Researcher: The target is a LuxR family transcriptional regulator from Brevibacillus.

Target sequence: MTENQLLDKLMNGVSEKYGLTPQESKVLAMLLQGYSIPQVAVHLEVSPYTAEKHSQTVLRKLNIMYKRELPFWLLKEMETVKGMVKL

Starting nanobody, numbered sequentially along the chain: QVQLQESGGGLVQPGGSLRLSCAASGFTVPSIYEYWVRQAPEKGLEWVSTILVSGGNTYYADSVKGRFTVSRDNAKNTLYLQMNSLKPEDAAQYYCAKLWFDSNLRLRIYRGQGTQVTVSS

The two are predicted to dock like this:
């Protein structure tokens, strides 16, 4: 299994573990890439208010308070996957 | 298409310094994490250091903290590892890696070929 196949399993597992909808998983990916709320809104073709609500819902489901915690959260999730842990 | 090239390895004496570079090309969006890992003979990969691209935050394994500094040049899209006070246990093949989401929002990892660091008295 390649490293990229392990990453696919990790991200699918994250969506299941935290109960993310497909749209919420897209929001998570955008937030991890550093998208601002207006950029999320443009990408999803929704209002900035709706994008903020999606973003807050994602953070709540991951049990974190702030967007800036997302890279730390992902690093910890990756530590739980054998063979990929030490990033 | 995506390419990573490490350089700057070599032979140094204990207590010496080296600066590793990792040049990246072919990326269409910024990476999330850029990091260094190393592998000594008959050992697994050991995480060394990580930098968060968007915020510039840096993290280090306990074994290198205070001696190594990770940084990047955003204009050149190049990752660096400044290694000071080198010890024999630091000898390894050093790899840079980049983690990013592709255009299909899939998380992808890219790793270079590595550069050898040898520490001998």

Modeller: All the structures and binding outcomes here are computed predictions rather than measurements.

Researcher: The first mutant takes the binder's Phe101 to Tyr. What does that phenylalanine touch?

Modeller: It sits in CDR3, against the target's Met11, Ala29, Leu32 and Gln33. The substitution is computed to be strongly unfavorable, and no reliable binding pose emerges. The added hydroxyl probably fits poorly in this largely nonpolar pocket.

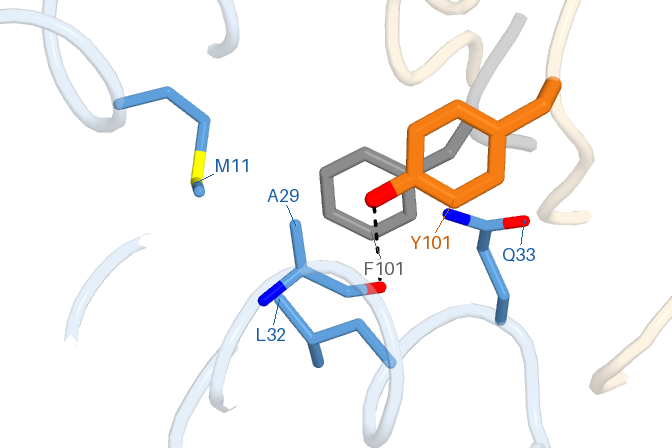
Phe101 to Tyr beside Met11, Ala29, Leu32 and Gln33, with the old side chain gray, the new one orange and target residues blue. In every panel, a dashed line is a polar contact in that particular model; some don't hold up in repeat predictions, and the text doesn't count them.

Researcher: What about Tyr35 to Gln, in CDR1?

Modeller: The tyrosine rests against the target's Leu87. This change is computed to be favorable, so the mutant becomes the parent sequence. Glutamine only grazes the target's Leu75 and Leu87, and binder Ile32 loses its contact with target Leu32. The contacts don't explain the gain.

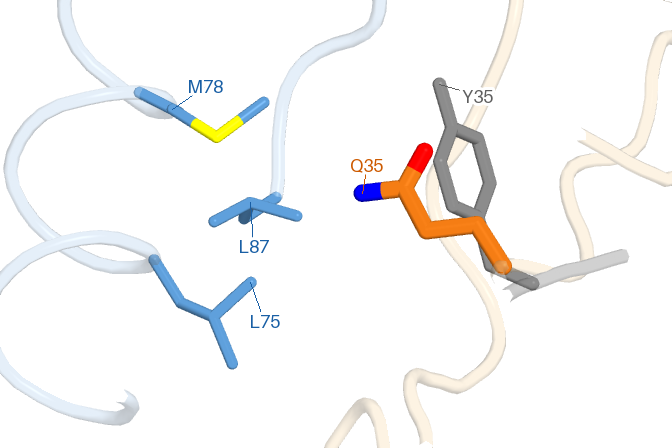
Tyr35 to Gln, with the target's Leu75, Met78 and Leu87.

Researcher: On that new parent sequence, how does Arg108 to Trp fare?

Modeller: This CDR3 arginine lies against the target's Asn4, hydrogen-bonds to its backbone and forms a salt bridge with Asp8. Tryptophan is computed to be highly unfavorable. The binder adopts a different pose, still touching Asn4 but without either polar interaction. A neutral ring apparently cannot stand in for the charged group.

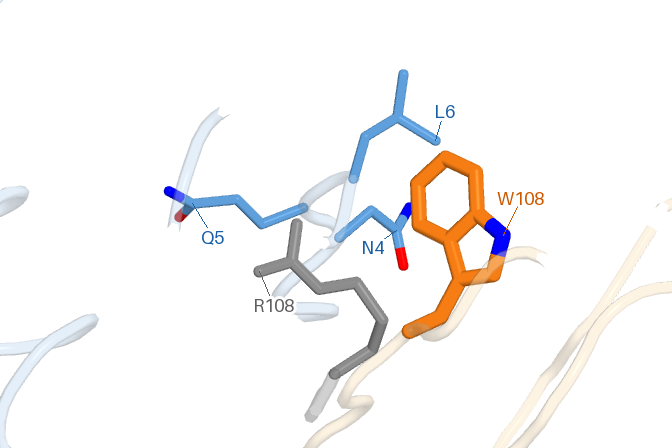
Arg108 to Trp, with the old binder laid onto the new pose near the target's Asn4, Gln5 and Leu6.

Researcher: And something small and polar there, Arg108 to Thr?

Modeller: The same links to the target's Asn4 and Asp8 are at stake. The result is computed to be strongly unfavorable, with no dependable pose. Threonine is short and uncharged, so both replacements suggest that arginine's reach and positive charge matter.

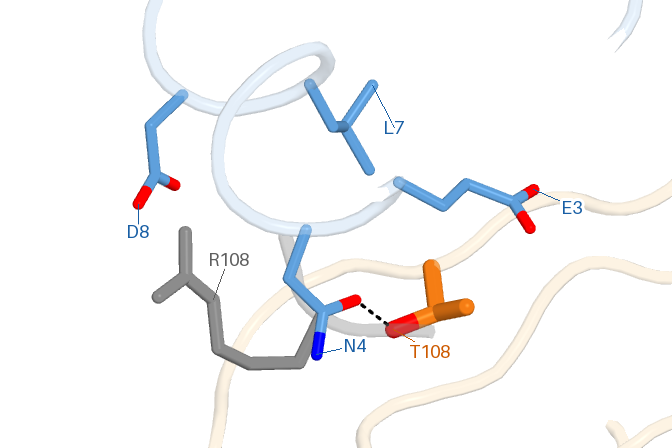
Arg108 to Thr, with the target's Glu3, Asn4, Leu7 and Asp8.

Researcher: Next door in CDR3, what does Leu107 to Trp do?

Modeller: The leucine nestles against the target's Leu7, Met11 and Leu74. Tryptophan is computed to be unfavorable by a wide margin, and the binder cannot be placed with confidence. The double ring is probably too bulky for that hydrophobic patch.

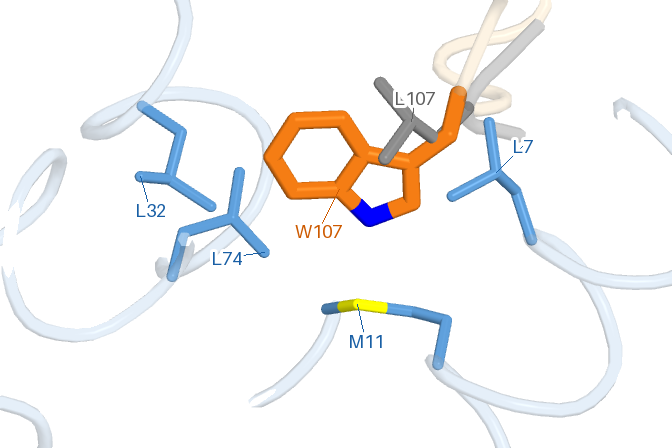
Leu107 to Trp, with the target's Leu7, Met11, Leu32 and Leu74.

Researcher: How about Ser54 to Asn, in CDR2?

Modeller: The serine makes no lasting contact with the target. The substitution is computed to be favorable and joins Gln35 in the parent sequence. Asparagine makes no lasting contact either, but binder Trp47 now meets target Val85, and binder Leu52 meets target Pro71. The benefit may be indirect, through the shape of the loop.

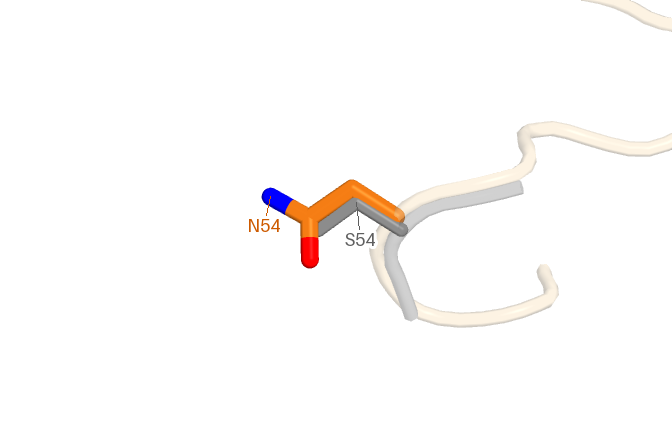
Ser54 to Asn, with the old binder laid onto the new pose and no target residue close enough to draw.

Researcher: What happens with the binder's Phe101 to Asp?

Modeller: In the parent sequence, the phenylalanine contacts the target's Met11, Ala29, Leu32 and Gln33, and its backbone hydrogen-bonds to Gln33. Aspartate is computed to be severely unfavorable. No trustworthy pose results, plausibly because it removes the ring and brings a charge into nonpolar surroundings.

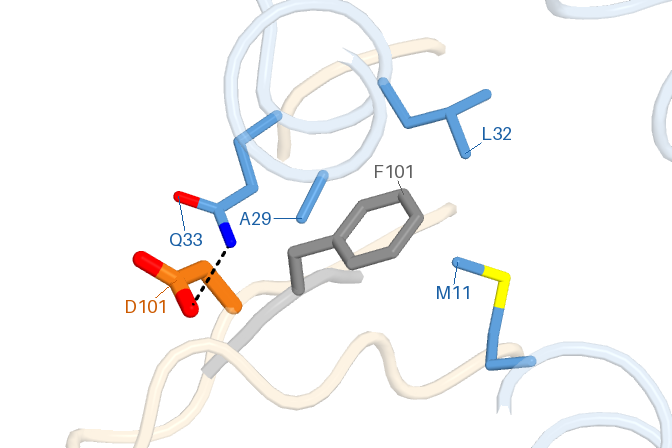
Phe101 to Asp, with the target's Met11, Ala29, Leu32 and Gln33.

Researcher: And Thr50 to Asp, in CDR2?

Modeller: The threonine just brushes the target's Leu75 and Leu87. This one is computed to be about neutral, so the parent sequence keeps threonine. Aspartate lightly touches Leu87 alone. The position seems peripheral enough to tolerate a charge.

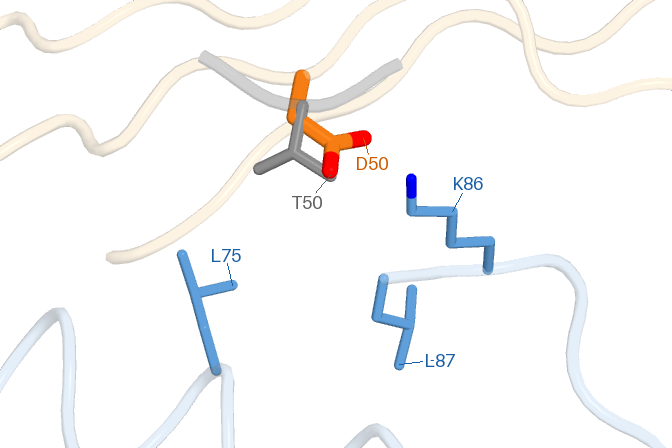
Thr50 to Asp, with the target's Leu75, Lys86 and Leu87.

Researcher: Back in CDR3, what about Leu107 to Tyr?

Modeller: The leucine currently lies against the target's Leu7 and Met11. Tyrosine is computed to be very unfavorable and yields no reliable pose. Taken with tryptophan, this suggests the site suits a compact aliphatic side chain and has little room for a large ring.

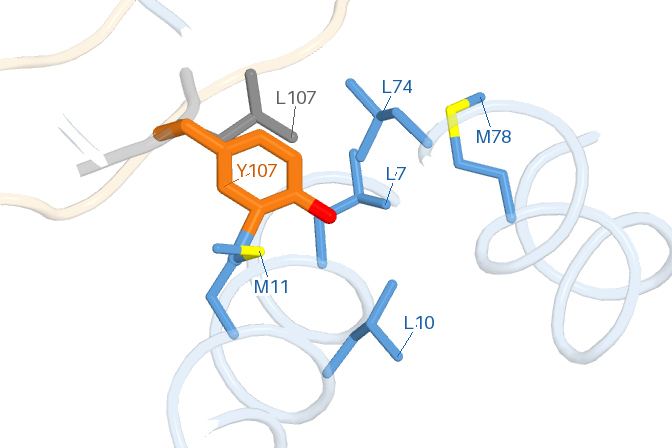
Leu107 to Tyr, with the target's Leu7, Leu10, Met11, Leu74 and Met78.

Researcher: What does Ile109 to Met do in the same loop?

Modeller: The isoleucine touches the target's Glu3 and Leu7, while its backbone hydrogen-bonds to Asn4. The substitution is computed to be unfavorable. Methionine retains the Glu3 contact and the hydrogen bond but loses Leu7. Its flexible, unbranched chain may settle less well here.

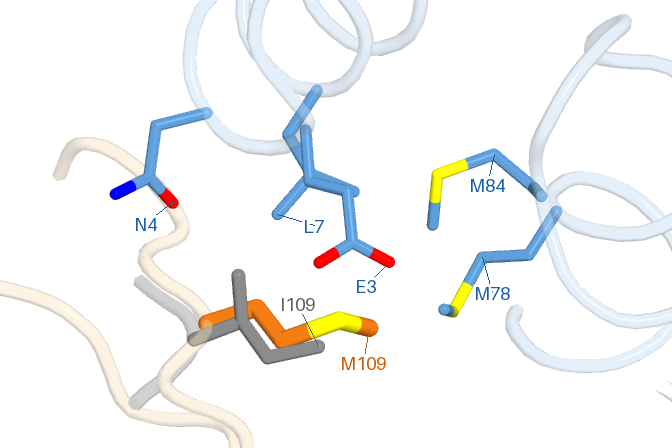
Ile109 to Met, with the target's Glu3, Asn4, Leu7, Met78 and Met84.

Researcher: How does Gly55 to Glu fare, in CDR2?

Modeller: The glycine has no consistent contact with the target. Glutamate is computed to be favorable and is carried into the parent sequence. It lies against the target's Pro71 and Phe72. Meanwhile binder Tyr33 gains target Met78, and binder Leu52 lets go of Pro71. No salt bridge appears, so the gain probably comes from added packing.

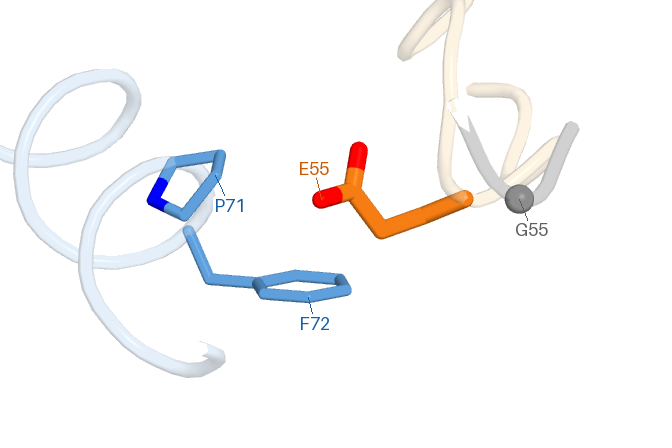
Gly55 to Glu, with the target's Pro71 and Phe72.

Researcher: With that in place, what about the binder's Ile109 to Ser?

Modeller: The isoleucine still contacts the target's Glu3 and Leu7, with its backbone bonded to Asn4. Serine is computed to make little difference and is not kept. It holds on to Glu3 and Asn4 but loses Leu7. The binder's Leu99 picks up Leu7, which may compensate.

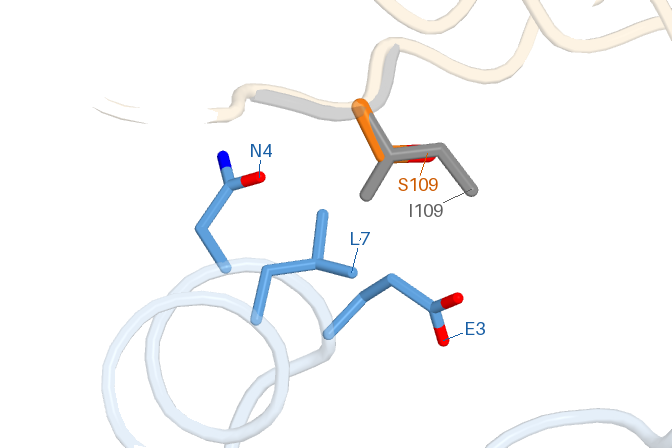
Ile109 to Ser, with the target's Glu3, Asn4 and Leu7.

Researcher: And Arg106 to Tyr, also in CDR3?

Modeller: That arginine only skims the target's Asp8. The mutant is computed to be strongly unfavorable. Tyrosine finds no stable contact and the pose shifts, separating the binder's Ile32, Tyr33 and Val37 from the target's Leu32, Met78 and Val85, respectively. Arginine may support the loop's shape or offer a useful charge near Asp8, though its slight contact cannot settle that.

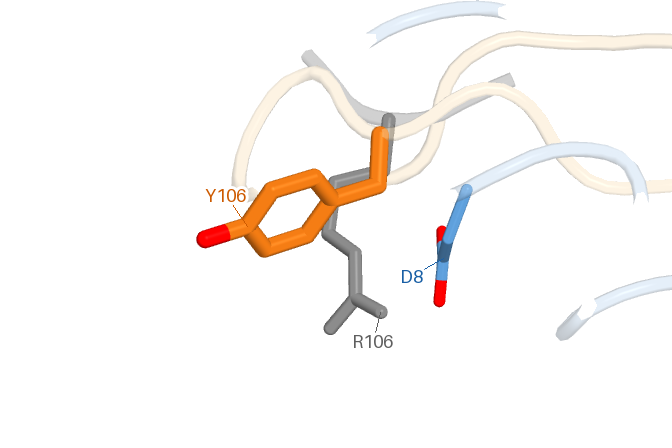
Arg106 to Tyr, with the target's Asp8.

Researcher: What comes of the binder's Ile109 to Ala?

Modeller: The starting contacts are again the target's Glu3, Leu7 and Asn4. Alanine is computed to be unfavorable. It keeps Glu3 and the backbone bond to Asn4 but loses Leu7. Farther off, the binder's Leu52, Glu55 and Asn57 leave target Phe72, while binder Tyr59 meets it. Serine also loses Leu7 without a clear penalty, so neither that contact nor size alone explains this position.

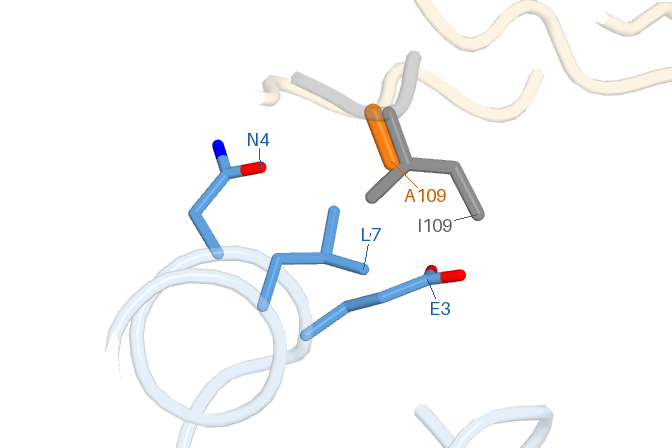
Ile109 to Ala, with the target's Glu3, Asn4 and Leu7.

Researcher: How about Phe101 to Leu, in CDR3?

Modeller: The phenylalanine spans the target's Met11, Ala29, Leu32 and Gln33, with a backbone bond to Gln33. Leucine is computed to be sharply unfavorable. It preserves Ala29, Gln33 and the bond but misses Met11 and Leu32, and binder Leu105 loses Ala29. New contacts from the binder's Leu52, Leu99 and Leu107 don't make up for it. Alongside tyrosine and aspartate, this suggests the pocket needs a full, nonpolar ring.

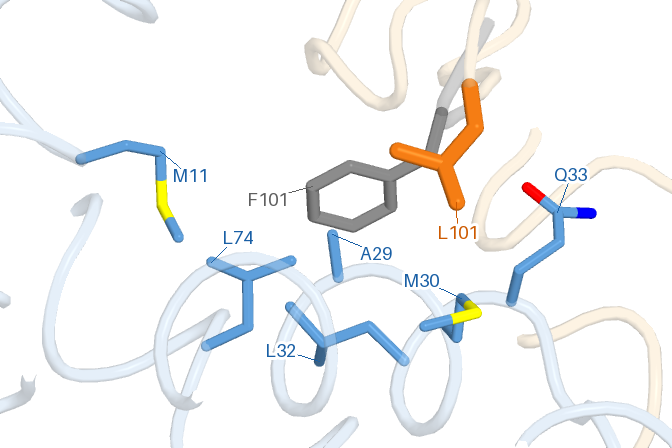
Phe101 to Leu, with target residues including Met11, Ala29, Leu32 and Gln33.

Researcher: What does Leu52 to Gln do, in CDR2?

Modeller: The leucine leans on the target's Phe72. Glutamine is computed to be highly unfavorable. It touches target Pro71 instead, and binder Tyr33 loses its hydrogen bond to the Pro71 backbone and its packing against target Leu75 and Met78. The binder's Thr50 and Leu107 gain contacts, but a polar group here probably both weakens the hydrophobic patch and unsettles Tyr33.

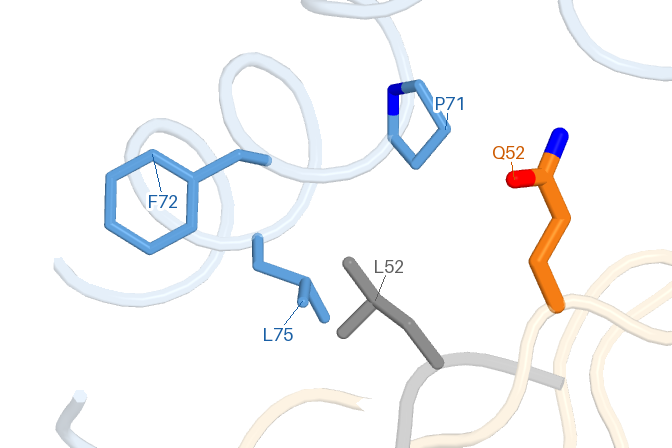
Leu52 to Gln, with the target's Pro71, Phe72 and Leu75.

Researcher: And Leu105 to Tyr, in CDR3?

Modeller: The leucine covers the target's Lys26, Ala29, Met30 and His43. The effect is computed to be roughly neutral, leaving the parent sequence unchanged. Tyrosine keeps all of those except His43, so there seems to be more room here than at binder position 107.

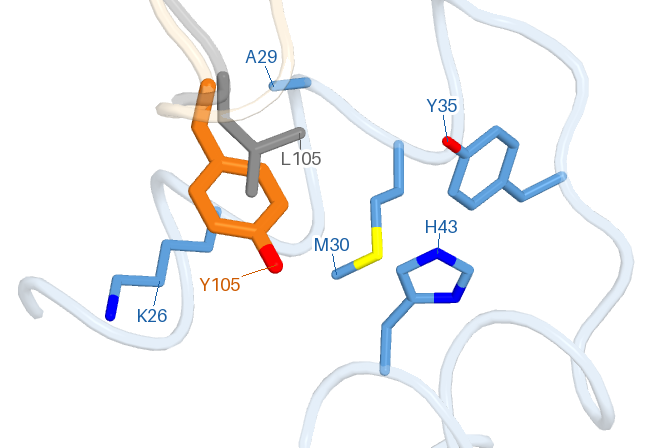
Leu105 to Tyr, with the target's Lys26, Ala29, Met30, Tyr35 and His43.

Researcher: Which design is best overall?

Modeller: The one combining Tyr35 to Gln, Ser54 to Asn and Gly55 to Glu. It is computed to be far more favorable than the start, and its interface is predicted with confidence.

Its sequence: QVQLQESGGGLVQPGGSLRLSCAASGFTVPSIYEQWVRQAPEKGLEWVSTILVNEGNTYYADSVKGRFTVSRDNAKNTLYLQMNSLKPEDAAQYYCAKLWFDSNLRLRIYRGQGTQVTVSS

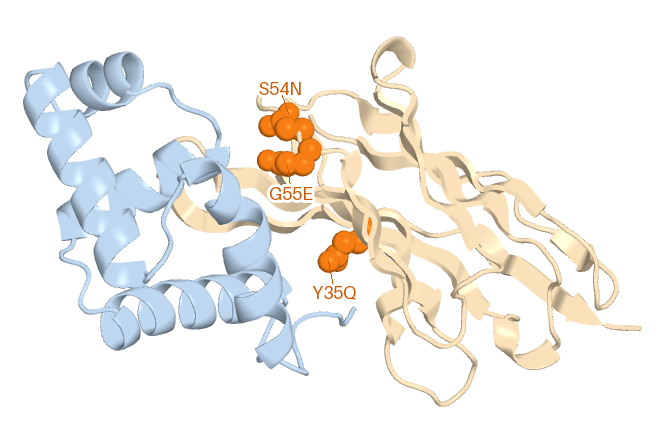
The whole final complex, with the target pale blue, the binder pale orange and side chains that differ from the start as orange spheres.

Researcher: So what does this target want from a binder?

Modeller: The predictions favor a CDR3 that fits closely against the target's helices. That means phenylalanine at 101 for the pocket of Met11, Ala29, Leu32 and Gln33, a compact leucine at 107 against Leu7 and Met11, and arginine at 108 for Asn4 and Asp8. Nearby, the backbone of binder Ile109 bonds to target Asn4, and framework Arg111 pairs with target Glu3.

Around the target's Pro71, Phe72 and Leu75, they favor hydrophobic leucine at binder position 52, glutamate over glycine at 55, and an undisturbed Tyr33 bonding to the target's backbone. They also prefer the binder's Gln35, Asn54 and Arg106, despite little direct contact.

In the binder, the predictions argue against a polar or smaller residue at 101, large rings at 107, losing the arginine at 106 or 108, and glutamine at 52. Aspartate at 50, tyrosine at 105 and serine at 109 are tolerated without clear gain, whereas methionine and alanine at 109 are computed to be unfavorable.